Biochemist: What are we starting from?

Structural biologist: An antibody Fv against a phage ABA sandwich domain-containing protein, numbered sequentially along each chain. Every structure and binding effect here is computed, not measured.

Target: MTDRELLELAAKAAGIEVWPGIGVQSHMLFTRSAKSGYDGRVTGVEWNPLTDDGDALRLAVALRMEIDHNHPSDETPWVSVRAHPMRMCAVEDFEDECQRTAATRHAIVRTAAAIGETMQ

Starting Fv: VH: QVQLVQSGAEVKKPGASVKVSCKASGYTFRHHGMNWVRQAPGQGLEWMGLIQPHNGETNYAQKLQGRVTMTTDTSTSTAYMELRSLRSDDTAVYYCARVDLDGTSDYWGQGTLVTVSS VL: DIQMTQSPSSLSASVGDRVTITCKASQNIGNDLGWYQQKPGKAPKRLIYSASLLASGVPSRFSGSGSGTEFTLTISNLQPEDFATYYCQQVYSYPWTFGQGTKLEIK

Folding the sequences together gives this model.
């Protein structure tokens, strides 16, 4: 599944309106800017919870996700995310701690995309 | 290739214990839960429980609570199911099955026949 | 516990037929349902997940539909290799119960 497909399913799960960019930005997704929507103009900002911490946090909050981490004593770092306690965890592992934030965003998006895939 | 290879058939007496192993290959073991499902001769499938290897979380069928223990060894990519205080109605084929993110089982082991007879 | 009731318990059909197997849940389970095929002496094989999504490598003549409490597995253009027992499973809440099975006989 491509990043674009993951992002579209994740937006669907959270009820977030997104639209593709134009021209050189056609691979990007955009959403309504909270600041500019009240000045009489509809302006978009990129929406990408794979790369943006704010987008990822808002996605996780919107779906009330559980985020869990390995104990500091564990030999293999991991992060896991699930939609609620009776669901399976989306698990990401990585080699060093600088990757943890990106792995967490990815697990959030995978969890949301799995929800969106079931919606018709 | 995802593959789940289970330990061989067992014959046990009532009151004994059995521990079935399930060695996984072809995927990152911590990324998927493992279901255990059994099937008595001529009967349907019965869910026994699951374990999530990354954190050790288990969920057991209530009828088996207190008699079953599910564990994993991530260093060998192996899941284990132990059933204690065996009874004749525990005679079944025991399957391990990899859990997909939605909760269904996408790959299954070959099964392990456990026969409990006096 | 959520009861899963399959119907029919068995059926016979000819190669080329279209058959439908139903599965009823004792409560709303949304789309949290899988379908499995099991041949004698073999492990089950997943056909459908999330009620309607086709598992990788499964022929497109298999399809699933339904949501909530009533679900169907449809096999179009029935082939000789489709002789098997079929199970539904809810994965909405523990215990993740199976239906009792439906035996499909060809001929």
């Amino acid at each position: 599944m491509t990043d674009r497909e993951l992002l579209e399913l994740a937006a669907k799960a959270a009820g977030i309106e997104v639209w593709p960019g134009i021209g050189v930005q056609s691979h990007m997704l955009f959403t309504r800017s909270a600041k500019s929507g009240y000045d009489g103009r509809v302006t978009g900002v990129e929406w990408n919870p794979l790369t943006d911490d704010g987008d990822a946090l808002r996605l996780a909050v919107a779906l009330r996700m559980e985020i869990d981490h390995n104990h500091p004593s564990d030999e293999t770092p991991w992060v896991s995310v699930r939609a609620h306690p009776m669901r399976m965890c989306a698990v990401e592992d990585f080699e060093d701690e600088c990757q943890r934030t990106a792995a967490t965003r990815h697990a959030i998006v995978r969890t949301a995309a799995a929800i969106g895939e079931t919606m018709q | 290739q995802v593959q789940l290879v289970q330990s061989g058939a067992e014959v046990k007496k009532p009151g004994a214990s059995v521990k079935v192993s399930c060695k996984a290959s072809g995927y990152t073991f911590r990324h998927h839960g493992m279901n255990w499902v059994r099937q008595a001769p001529g009967q349907g499938l019965e869910w026994m429980g699951l374990i999530q290897p990354h954190n050790g979380e288990t969920n057991y069928a209530q009828k088996l609570q207190g008699r079953v223990t599910m564990t994993t060894d991530t260093s060998t990519s192996t899941a284990y199911m132990e059933l204690r205080s065996l009874r004749s109605d525990d005679t079944a084929v025991y399957y391990c099955a990899r859990v997909d993110l939605d909760g269904t089982s996408d790959y299954w082991g070959q099964g392990t026949l456990v026969t409990v007879s006096s | 516990d959520i009861q899963m009731t399959q119907s029919p318990s068995s059926l016979s059909a000819s190669v080329g037929d279209r058959v439908t197997i139903t599965c009823k849940a004792s409560q709303n389970i949304g789309n949290d349902l899988g379908w499995y095929q099991q041949k004698p002496g073999k492990a089950p094989k997943r056909l459908i997940y999330s009620a309607s999504l086709l598992a990788s490598g499964v022929p497109s003549r298999f399809s699933g539909s339904g949501s909530g409490t009533e679900f169907t597995l449809t096999i179009s253009n029935l082939q000789p290799e489709d002789f098997a027992t079929y199970y539904c499973q809810q994965v909405y809440s523990y215990p993740w119960t199976f239906g009792q099975g439906t035996k499909l006989e060809i001929k």

Heavy-chain L50, Q52, V99 and L101 and light-chain W96 surround target loop residue M88. Heavy-chain H54 lies against the target's strands, hydrogen bonding to W78 and S80. Heavy-chain R30 and E57 and light-chain D32 form salt bridges with target D93, R82 and R87, respectively.

Biochemist: How would you tag heavy-chain G103→S, in CDR-H3: better, worse or tie?

Structural biologist: A predicted tie, so glycine stays. Glycine grazes target M88, and serine also brushes M86 and R87, apparently too lightly to matter.

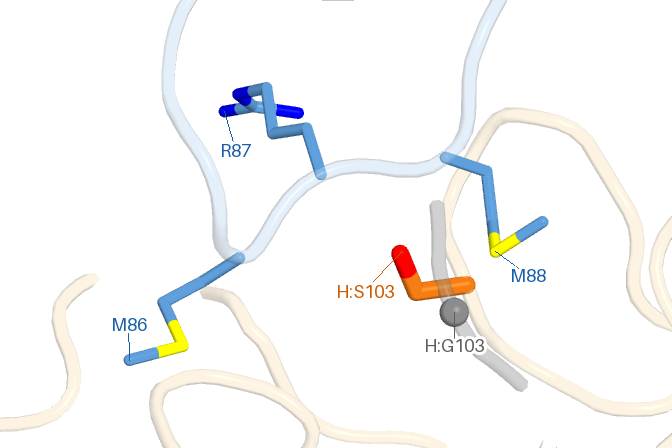
Heavy-chain G103→S beside target M86, R87 and M88, with old side chains gray, new ones orange and target residues blue. In every panel, a dashed line is a polar contact in that particular model; the text follows the consensus of the predictions, so the two can differ.

Biochemist: Would heavy-chain Q52→Y and H54→N, with light-chain Y94→H, compromise the hold?

Structural biologist: Yes, severely, the prediction says. The original residues meet target M88, the strands and M86, respectively. The mutant cannot be placed reliably, so its contacts are unknown and no single replacement can be blamed.

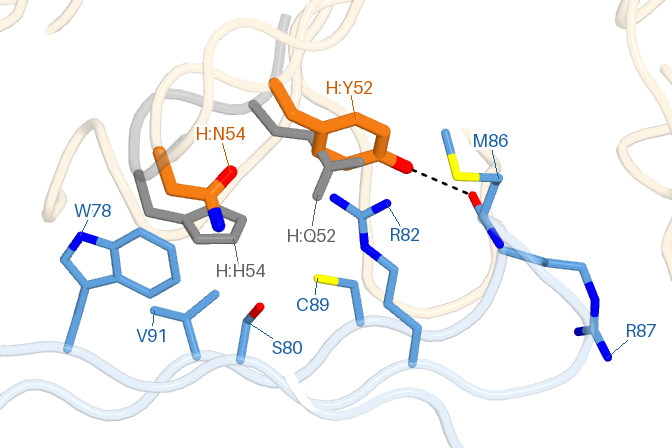
Heavy-chain H54→N and Q52→Y with target W78, S80, R82, M86, R87, C89 and V91.

Biochemist: Is heavy-chain D102→H likely to make the binder stickier?

Structural biologist: Yes, it is predicted stickier and becomes the best design so far. In CDR-H3, aspartate only skims target R87. Histidine rests against helix residues A114 and E117 and hydrogen bonds to E117. A ring that can donate a hydrogen bond probably suits that acidic neighbor better than another negative charge.

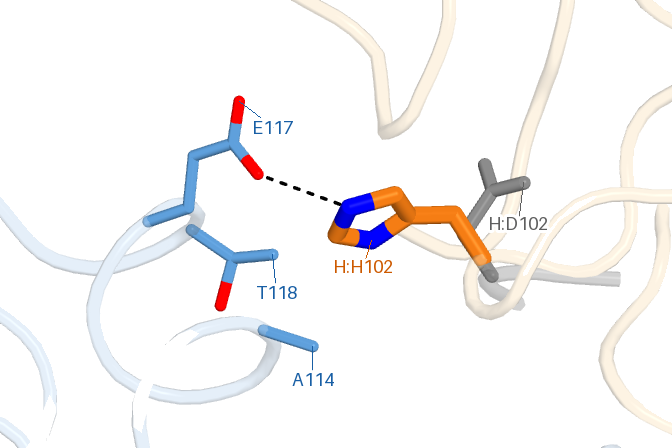
Heavy-chain D102→H near target A114, E117 and T118.

Biochemist: What tag goes on heavy-chain G33→P, H102→D and G103→P together?

Structural biologist: Worse, as modelled. The restored aspartate loses histidine's helix contacts. P103 hardly reaches the target, while P33, in CDR-H1, presses on target M88 and heavy-chain Q52 loses it. Undoing the histidine plausibly contributes, but the prolines may too.

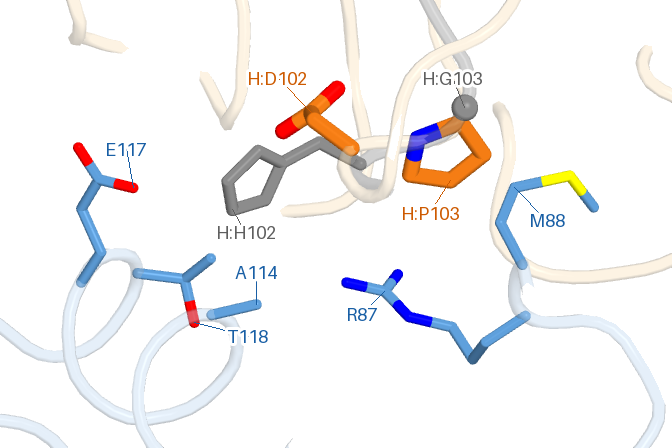
Heavy-chain H102→D and G103→P with target R87, M88, A114, E117 and T118.

Biochemist: Would light-chain N31→Y, in CDR-L1, loosen the grip?

Structural biologist: Unlikely; the predicted hold stays about the same, and we keep asparagine. Either residue only grazes target T118 here, so the ring seems to add little. Heavy-chain R30 gains packing against target D93, without evident benefit.

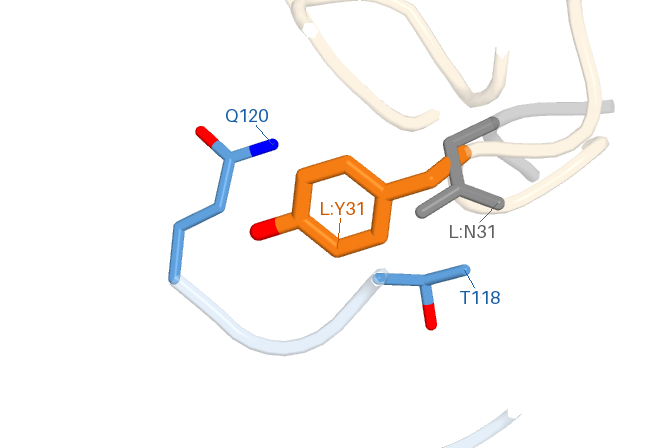
Light-chain N31→Y near target T118 and Q120.

Biochemist: Do heavy-chain H32→Y and G103→S, plus light-chain G30→D, make it stickier?

Structural biologist: Yes, by prediction, and all three carry forward in the best design so far. Y32 brushes target M88 where histidine had no lasting contact, S103 skims R87 and M88, and light-chain position 30 stays out of contact. That hardly explains the gain. Serine alone tied earlier, and no replacement can be singled out.

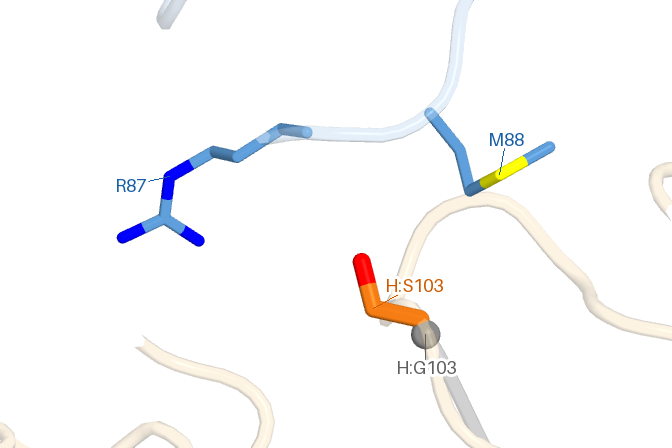
Heavy-chain G103→S beside target R87 and M88.

Biochemist: Better, worse or tie for heavy-chain L101→I?

Structural biologist: A computed tie, so leucine remains. Both hydrophobic side chains cover target A90 and A114, but isoleucine trades M88 for R110. Heavy-chain L50 also loses M88, while S103 gains a hydrogen bond to its backbone. The changes may cancel.

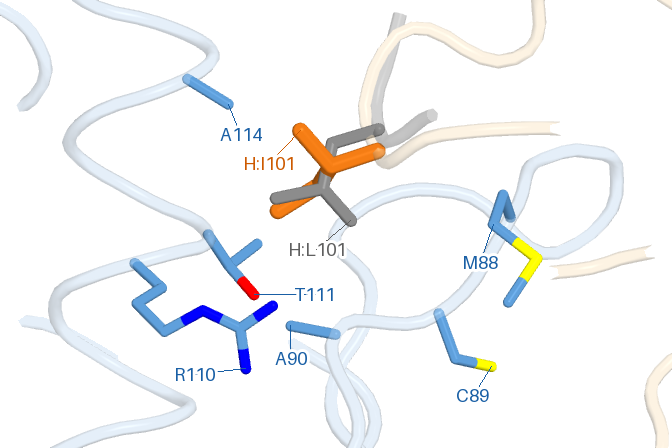
Heavy-chain L101→I among target M88, C89, A90, R110, T111 and A114.

Biochemist: Would light-chain N31→F, D32→E and Y49→W weaken the hold?

Structural biologist: Probably not; the predicted hold is similar, and none is adopted. F31 and E32 make no consistent contact, forfeiting the salt bridge to target R87. In the framework, W49 keeps tyrosine's packing on target E117 but not its hydrogen bond. Light-chain S50 and L53 and heavy-chain H31 shed contacts too. These losses leave the tie unexplained.

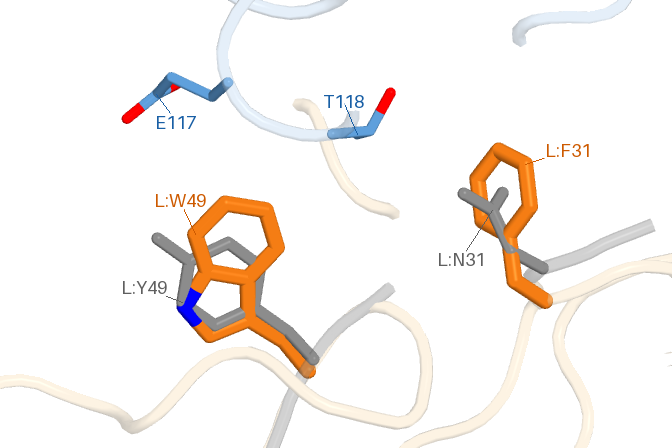
Light-chain Y49→W and N31→F with target E117 and T118.

Biochemist: Is heavy-chain G33→V likely to be stickier?

Structural biologist: No, it is predicted less sticky. Valine leans on target M88, which glycine scarcely reaches, but heavy-chain L50 and Q52 both lose that methionine. The added bulk probably nudges it from its pocket.

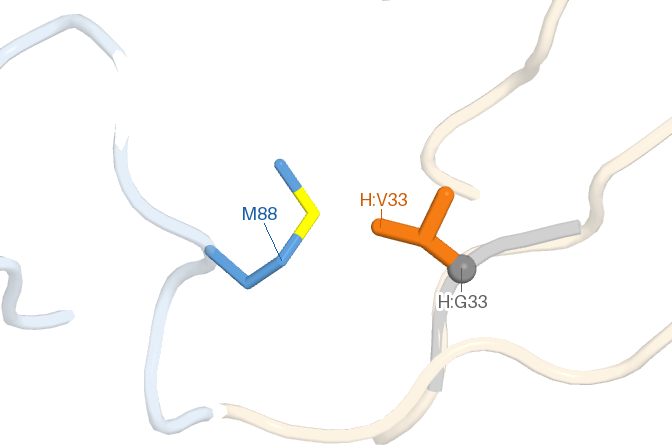
Heavy-chain G33→V beside target M88.

Biochemist: How do you tag heavy-chain H54→I and S103→M with light-chain Y49→H?

Structural biologist: Worse, in the model. In CDR-H2, I54 still covers target W78 and V91 but loses C89 and the hydrogen bonds to W78 and S80, and heavy-chain N55 slips off W78. Light-chain H49 gives up tyrosine's bond to target E117. Heavy-chain M103 gains target R87, and light-chain N31 bonds to the target T118 backbone. The lost polar contacts may outweigh these, though the replacements cannot be separated.

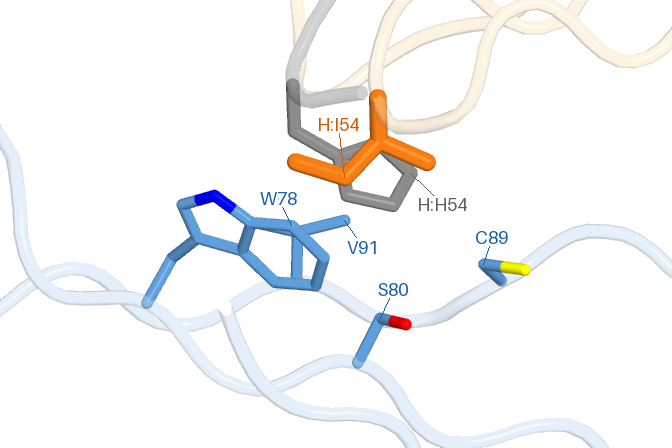
Heavy-chain H54→I against target W78, S80, C89 and V91.

Biochemist: Would heavy-chain G33→R compromise the hold?

Structural biologist: Yes, the predicted loss is large. Arginine hydrogen bonds to the backbone of target M86 and R87, and heavy-chain S103 and light-chain N31 also bond to R87. Yet heavy-chain L50 and Q52 lose target M88, and H54 loses target C89. New hydrogen bonds apparently cannot repay the disturbed packing.

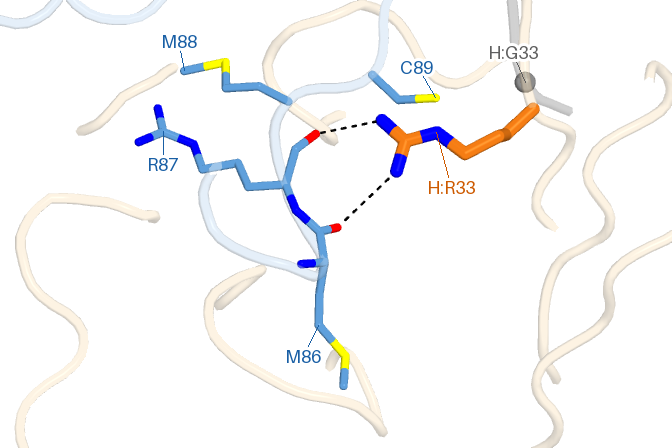
Heavy-chain G33→R with target M86, R87, M88 and C89.

Biochemist: Does heavy-chain S103→V make it stickier?

Structural biologist: No, less sticky by prediction. Valine packs against target R87, whereas serine only brushes R87 and M88. The contacts show no clear cause; perhaps a branched side chain fits this loop poorly.

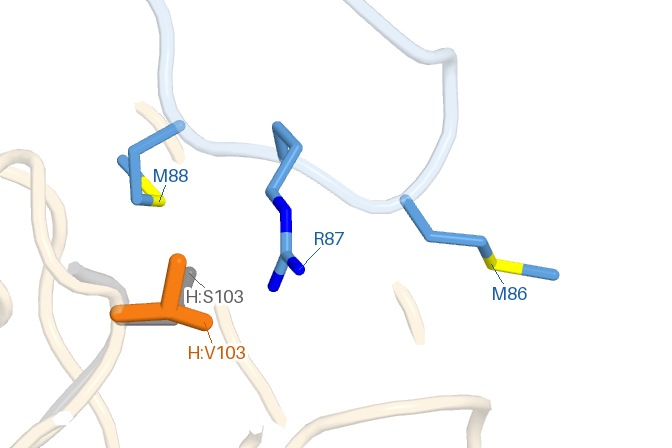
Heavy-chain S103→V beside target M86, R87 and M88.

Biochemist: What tag fits heavy-chain V99→T and S103→N with light-chain N31→Y?

Structural biologist: Worse, as computed. T99 keeps valine's contact with target M88, and N103 bonds to the backbone of R87 and M88. Heavy-chain Q52 gains a bond to the target C89 backbone, while light-chain Y31 drifts from target T118. Burying a hydroxyl beside methionine, or crowding position 103, might cost more than those bonds return.

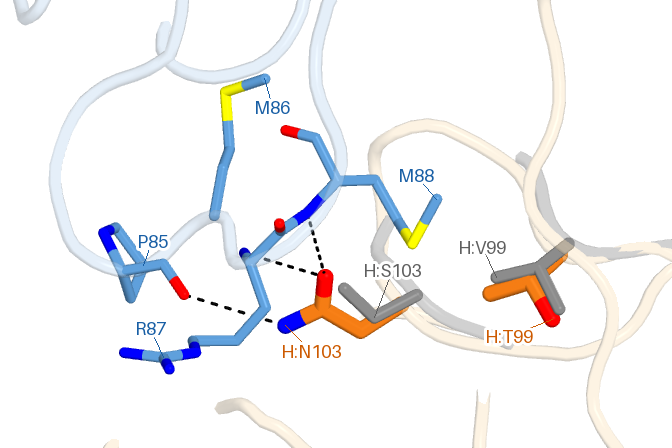
Heavy-chain S103→N and V99→T with target P85, M86, R87 and M88.

Biochemist: Would heavy-chain G33→I loosen the hold?

Structural biologist: Yes, greatly, in the prediction. Heavy-chain I33 and Y32 now press on target M88, but L50, Q52 and V99 all lose it. As with valine, filling the space glycine leaves seems to displace the methionine.

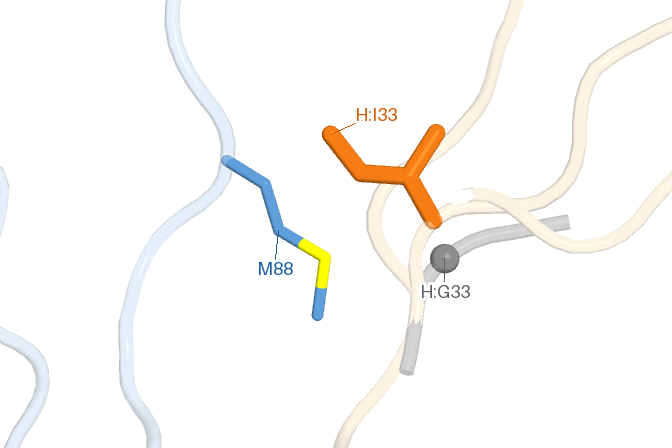
Heavy-chain G33→I beside target M88.

Biochemist: Which design comes out best overall?

Structural biologist: The one with heavy-chain H32→Y, D102→H and G103→S and light-chain G30→D. It is predicted to bind far better than the start, with a confidently modelled interface.

Final Fv: VH: QVQLVQSGAEVKKPGASVKVSCKASGYTFRHYGMNWVRQAPGQGLEWMGLIQPHNGETNYAQKLQGRVTMTTDTSTSTAYMELRSLRSDDTAVYYCARVDLHSTSDYWGQGTLVTVSS VL: DIQMTQSPSSLSASVGDRVTITCKASQNIDNDLGWYQQKPGKAPKRLIYSASLLASGVPSRFSGSGSGTEFTLTISNLQPEDFATYYCQQVYSYPWTFGQGTKLEIK

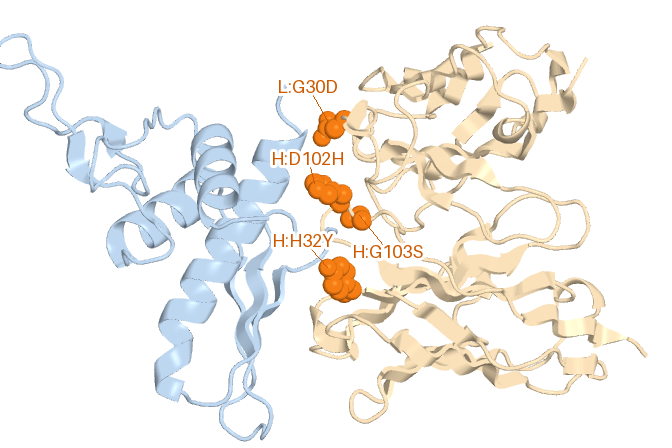
The final complex, target pale blue and binder pale orange, with side chains that differ from the start as orange spheres.

Biochemist: So what does this target want from a binder?

Structural biologist: The predictions favor a largely hydrophobic pocket for target M88, built from heavy-chain L50, Q52, V99 and L101 and light-chain W96, with glycine at heavy-chain 33 leaving room. Heavy-chain 101 accepts leucine or isoleucine. At heavy-chain 102, they prefer histidine to aspartate for meeting target A114 and E117. They also support keeping heavy-chain H54 packed and hydrogen bonded against the strands, though it was never replaced alone. Light-chain 31 looks tolerant.

They argue against bulk at heavy-chain 33, and against going beyond glycine or serine at heavy-chain 103, where only valine isolates the penalty. Extra hydrogen bonds around the target's M88 loop do not by themselves improve predicted binding.